# Designing a minibinder against a cyanobacterial anti-sigma factor antagonist

The target is an anti-sigma factor antagonist from Cyanophyceae, possibly one domain of the full protein.

Target sequence: MSTQILKIYQPATHLLSAADSDDLKGWVHASLQQGVHTLLLDLRNVLFMDSRGLALLLVAHKQAKKMGATLALCGVQEQVLMVLKLSNLHQLFPMYSSPEDYQTSVAS

Starting binder, 68 residues: MMSEAEEFEKRTRAGIVVAKGLLEDKGDAKASREAVRRYAKENGVSPEEERIMLELLDELLRELEEVD

Folding the sequences together gives this model.
């Protein structure tokens, strides 16, 4: 039986910005200390992202990559997706529609 | 006088420009700063907006370097 360690975090905020930095960074750090292979960020409540939210995602991506883990996204909504695509950062993050979609895709 | 919505859009655009340039230049600080300056010149970006972009770039570079 092969088990991939997964940690899921769902920010409650509608705006991903500097105010979310401590919570997200804390979650990333704690998850990486547990040796996870995938960090899944569920953005279903996030309607908007500003420049600091974008920076936070990039920093979290580098943290995960340094530890051999992957930061994936799901539930990405219209404005957030637009910002990621315009910055070409969408290429750094595997994207899924939901946590269930992620788990189905990796089971095969 | 800029509205709150216009200010949000300006800062978000700054983030997009900075992140895209940083990714394209593979994190090279000098090249990334030159890309921001080139973008500002080519697109008529005000000196103040250019300064915001460069400040954001410098902050992001520092945070990326601090990753352990």

The site is mostly helical. Its hydrophobic residues include the target's L54, A55, L58, V59, V83, L86 and L89, and its charged ones include K25, D50, R52, K62 and K66. The binder faces it with helices 1 and 3.

Every structure and outcome here is a computed prediction, with no experimental measurement behind it. All mutations are in the binder, and each mutant is compared with the working design, the best one so far.

## M1H

Q: What does histidine do at the binder's N-terminus?

A: M1H is predicted to bind worse and is dropped. Neither side chain has a lasting contact with the target, so the contacts leave this unexplained.

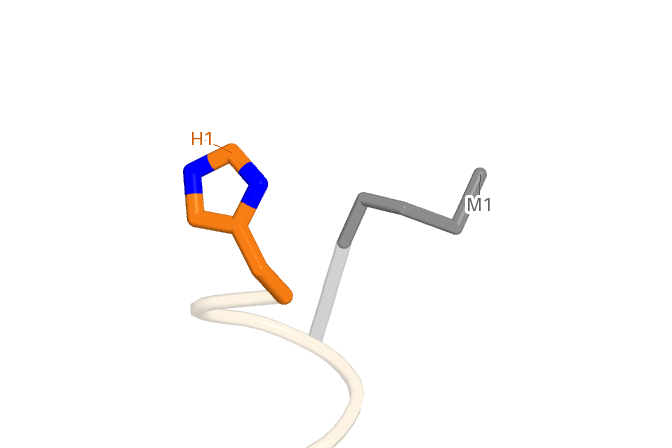
M1H with the old binder overlaid on the new pose, old side chain gray and new orange; target residues, blue in close-ups, are too distant to appear. Only one of the repeated predictions is pictured each time, with dashes for its possible hydrogen bonds; the text follows the consensus of the predictions, so the two can differ.

## L22Y

Q: What happens with an aromatic ring at this helix 1 position?

A: Predicted affinity is about the same, and L22 stays. Leucine only grazes the target's L58, while tyrosine rests against it, but binder A19 loses contact with target L89. The two changes may cancel.

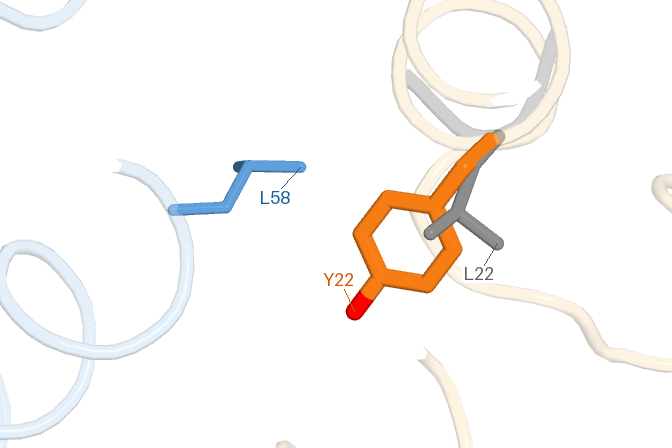
L22Y beside target L58.

## K20E

Q: How does a charge reversal in helix 1 fare?

A: K20E is a far poorer predicted binder and is discarded. Lysine lies against the target's S87, whereas the mutant cannot be placed reliably. A negative charge may be unwelcome near the backbone carbonyls there.

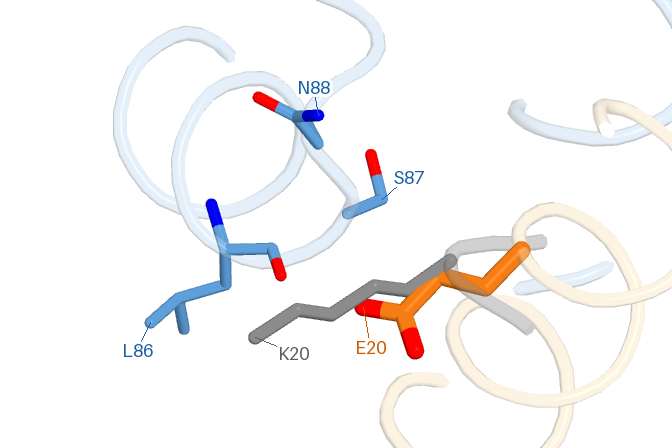
K20E with target L86, S87 and N88.

## A19I + G27L + L60T

Q: What comes of two larger side chains and one smaller?

A: This mutant is predicted to bind better and becomes the working design. In helix 1, I19 keeps alanine's contacts with target L54 and L89 and adds A55 and S87. Loop residue L27 brushes target L58 and K62, where glycine had no steady contact. In helix 3, T60 keeps target A55 but gives up L58, and binder E63 gains target V59.

Fuller hydrophobic packing at position 19 is a plausible cause, but no mutation here is tested alone.

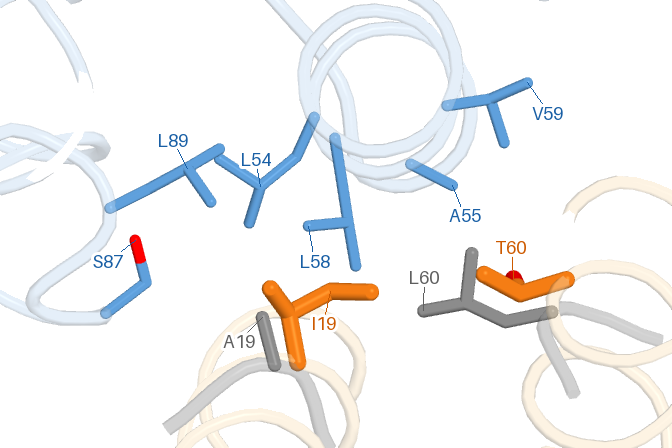
A19I and L60T among target L54, A55, L58, V59, S87 and L89.

## I16F + I19L + K20R

Q: How do three substitutions within chemical families affect helix 1?

A: Predicted affinity is much lower, so none is kept. F16 retains target V83 and L86 but trades S87 for L54. L19 holds target L54 and A55 while losing S87 and L89. R20 leaves target S87 to touch N88 and hydrogen-bond to the L86 backbone. Binder L23 also shifts from target L89 to L92.

All three mutated positions lose S87, suggesting that shape matters here as well as chemical class.

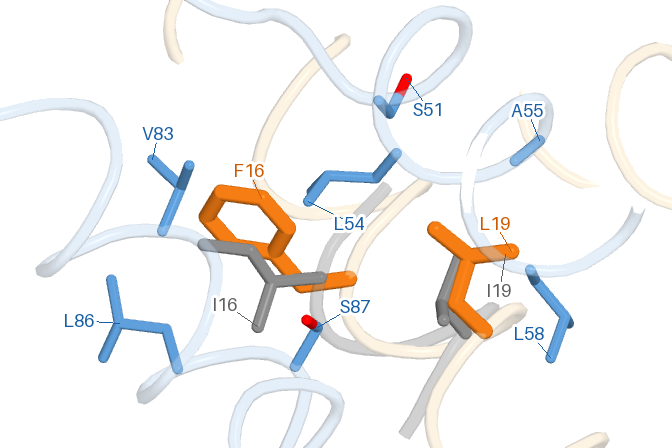
I19L and I16F with target S51, L54, A55, L58, V83, L86 and S87.

## T12K + L22I + D68N

Q: What follows from a lysine and an isoleucine in helix 1, plus a neutral last residue?

A: The mutant is predicted to bind far worse and is set aside. K12 touches target V83 as threonine does, and I22 still only skims target L58. N68 loses the salt bridge to target K62 and makes a backbone hydrogen bond with K66. Binder E63 gains a salt bridge to target R52 but loses V59.

The missing K62 bridge and a charge beside hydrophobic V83 could both contribute.

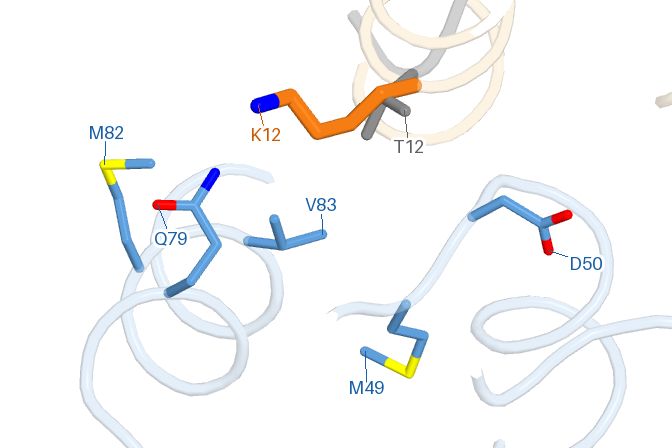
T12K near target M49, D50, Q79, M82 and V83.

## I19K

Q: What does a positive charge do at position 19?

A: Predicted affinity falls sharply, and I19 stays. Isoleucine nestles among target L54, A55, S87 and L89, while the lysine mutant has no dependable modelled pose. Burying a charge in this largely nonpolar patch is probably costly.

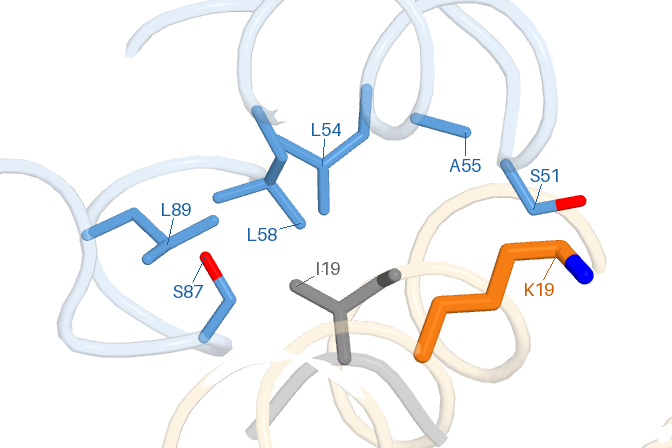
I19K with target S51, L54, A55, L58, S87 and L89.

## E59R + E63V

Q: What if two helix 3 glutamates become arginine and valine?

A: The result is a much poorer predicted binder and is not kept. In the working design, E59 pairs with target R52, and E63 pairs with target K25 while touching V59. The mutant's placement is uncertain. Neither new side chain can make those salt bridges, and R59 may repel R52.

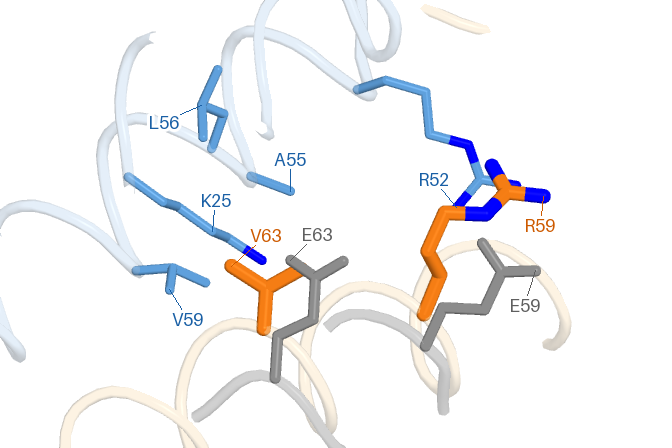
E63V and E59R laid onto the earlier design's pose, with target K25, R52, A55, L56 and V59.

## L22E

Q: How does an acid fare at position 22?

A: L22E is predicted to bind much worse and is dropped. Leucine has only a glancing contact with target L58, yet the mutant finds no convincing pose. Since tyrosine is tolerated, the position may need a bulky, uncharged side chain, perhaps for the binder's own fold.

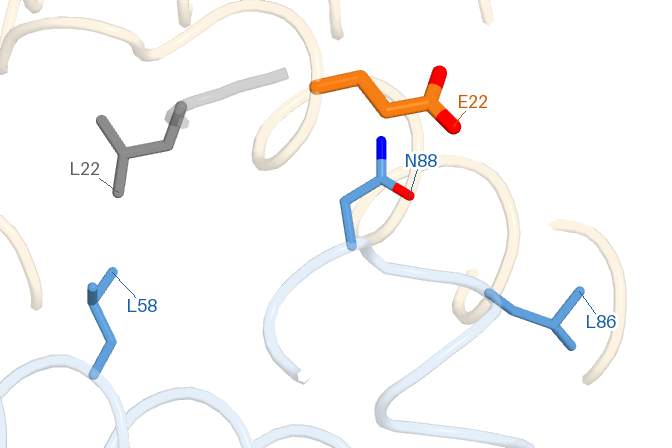
L22E laid onto the earlier design's pose, with target L58, L86 and N88.

## I19M + A29P + R38E

Q: What does methionine at 19 do alongside two helix 2 mutations?

A: Predicted affinity is essentially unchanged, so the working design stands. M19 keeps target L54, A55 and L89 but loses S87, and binder L23 picks up target L92. Positions 29 and 38 have no steady target contact before or after. In this combination, a flexible hydrophobic chain seems an adequate substitute for isoleucine.

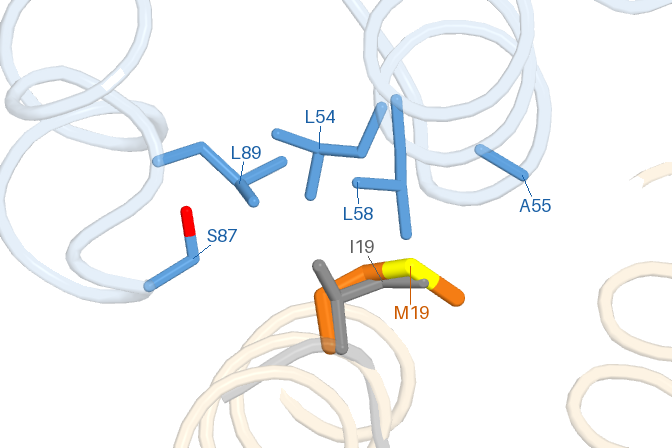
I19M with target L54, A55, L58, S87 and L89.

## D58E

Q: What does lengthening an acidic side chain in helix 3 do?

A: D58E is a better predicted binder and becomes the working design. Neither residue holds a contact with the target, so the interface offers no explanation. Glutamate generally favors helices more than aspartate does and might steady helix 3.

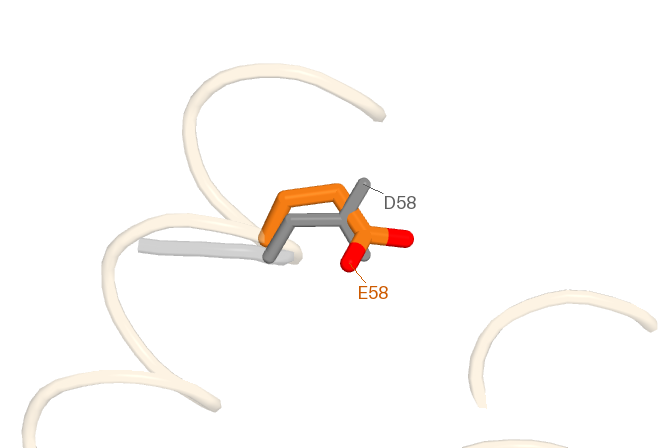
D58E, with no target residue near enough to draw.

## L22T + L27I

Q: What happens when two leucines become beta-branched residues?

A: Predicted affinity is far lower, and both leucines stay. In the working design, L27 sits against target L58 and L22 grazes it. The mutant cannot be positioned with confidence. Branching next to the backbone may disturb helix 1 or the following loop, though the two effects cannot be separated.

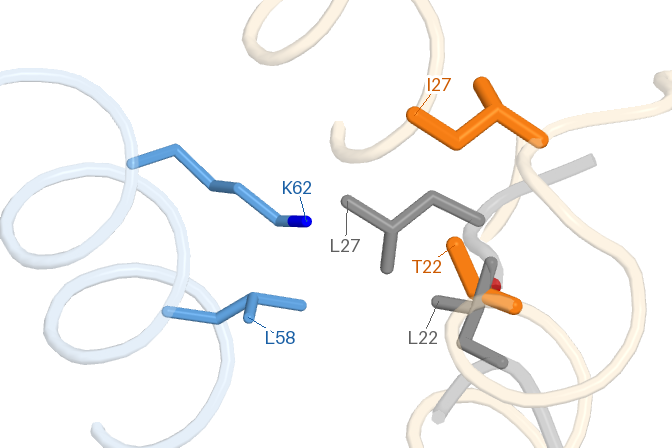
L27I and L22T near target L58 and K62.

## F8K + I19M + L23S

Q: How do lysine, methionine and serine fare along helix 1?

A: This mutant is predicted to bind far worse and is discarded. F8 covers target L15, M49 and D50, whereas K8 has no steady partner. M19 again loses target S87, and S23 scarcely reaches target N88 and L89, which leucine contacts well. Binder L22 settles onto target L58, while binder L56 loses target S51.

Because I19M is tolerated in another mutant, lost hydrophobic bulk at 8 and 23 is the likelier cause.

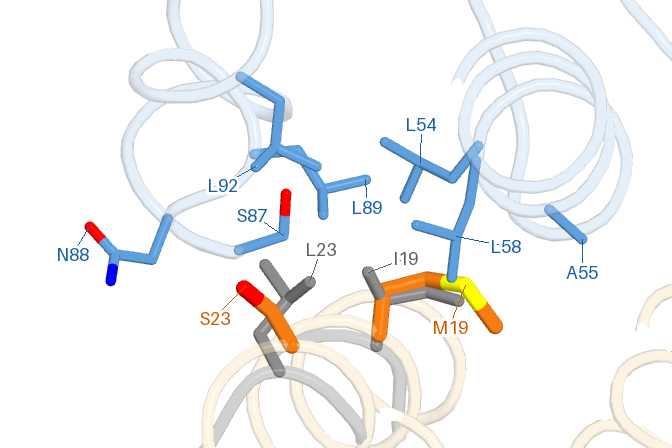
I19M and L23S with target L54, A55, L58, S87, N88, L89 and L92.

## F8N + T12R + L23Y

Q: What about asparagine, arginine and tyrosine on the same helix?

A: The mutant is a poorer predicted binder and is not adopted. N8 loses phenylalanine's contacts, and R12 leaves target V83 to brush M49, Q79 and M82. Y23 keeps target N88 and L89 and adds L92. Binder L22 gains target L58, but binder L64 loses it and binder I19 loses target S87.

Any benefit from tyrosine seems outweighed by the losses.

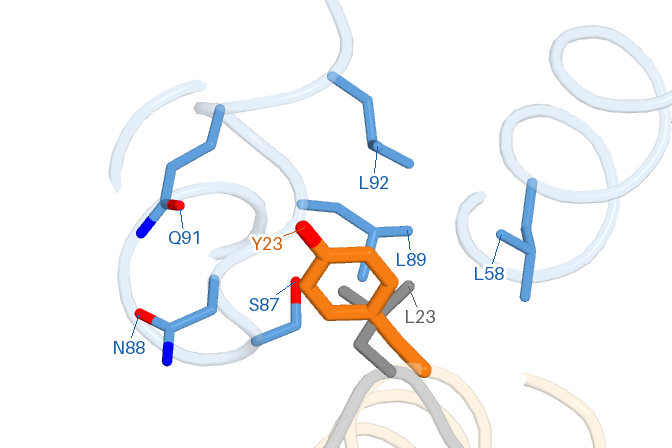
L23Y with target L58, S87, N88, L89, Q91 and L92.

## L64I

Q: What does swapping leucine for its isomer do late in helix 3?

A: Predicted affinity is lower, so L64 remains. Isoleucine still touches target L58 and K62 but loses V59 and the backbone hydrogen bond to K62. Binder D68 also loses its salt bridge to K62. Leucine's shape appears to seat this end of the binder more closely.

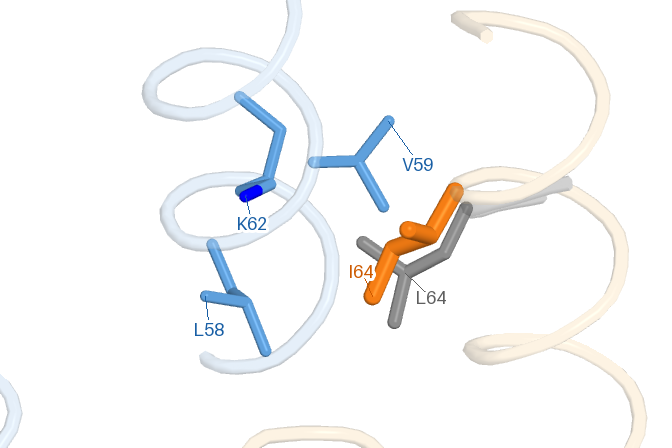
L64I beside target L58, V59 and K62.

## I16M + L64Q

Q: What follows from methionine in helix 1 and glutamine in helix 3?

A: The pair is predicted to bind much worse and is dropped. I16 lies against target V83, L86 and S87, and L64 against target L58, V59 and K62. The mutant yields no trustworthy pose. Polar glutamine probably suits leucine's site poorly, but methionine may share responsibility.

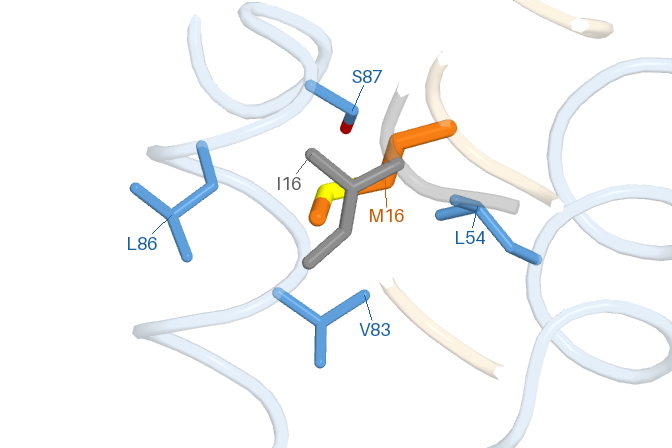
I16M with target L54, V83, L86 and S87.

## R11D + T12V

Q: What do an acid and a small hydrophobic residue do early in helix 1?

A: Predicted affinity is higher, and both are carried forward. R11 only grazes target S51, whereas D11 sits against it and hydrogen-bonds to its side chain and backbone, despite the like charge of target D50 nearby. V12 keeps threonine's contact with target V83, with a methyl in place of the hydroxyl. Binder F8 moves from target L15 to F48.

The new hydrogen bonds and the more nonpolar contact could each help.

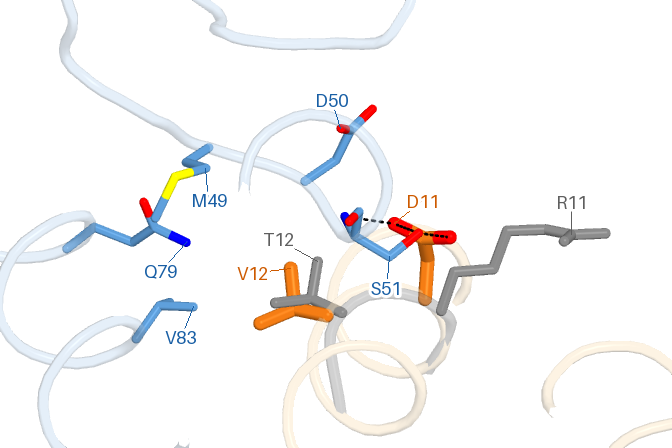
T12V and R11D with target M49, D50, S51, Q79 and V83.

## The resulting design

The best design carries R11D + T12V + A19I + G27L + D58E + L60T. It is predicted to bind far better than the starting binder, and its interface is modelled with confidence.

Final sequence: MMSEAEEFEKDVRAGIVVIKGLLEDKLDAKASREAVRRYAKENGVSPEEERIMLELLEETLRELEEVD

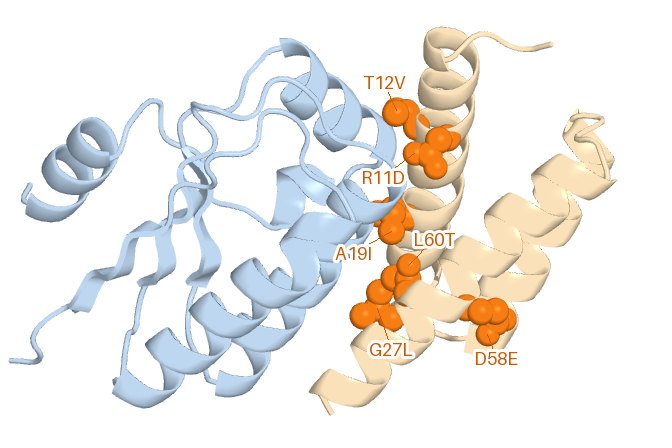
The final complex, with the target pale blue, the binder pale orange and side chains that differ from the start as orange spheres.

## What this target wants from a binder

The predictions favor a hydrophobic stripe along binder helix 1: F8 against target F48 and M49, V12 and I16 against V83, I19 among L54, A55 and L89, and L23 against N88 and L89. Polar contacts accompany it, with binder D11 hydrogen-bonding to target S51 and binder K20 resting on S87. Binder position 22 appears to suit leucine or tyrosine.

From helix 3 onward, they favor acids facing the target's positive charges: binder E59 with R52, E63 with K25 and D68 with K62. Binder L64 fits against target L58 and V59, with L56, T60 and V67 extending the contact. Glutamate is preferred to aspartate at binder position 58, away from the interface.

Single mutations argue against lysine at 19, glutamate at 20 or 22, isoleucine at 64 and, for unclear reasons, histidine at 1. Combined mutants suggest, less firmly, avoiding polar residues at 8, positive charges at 12, a small side chain at 23 and loss of the acids that form salt bridges.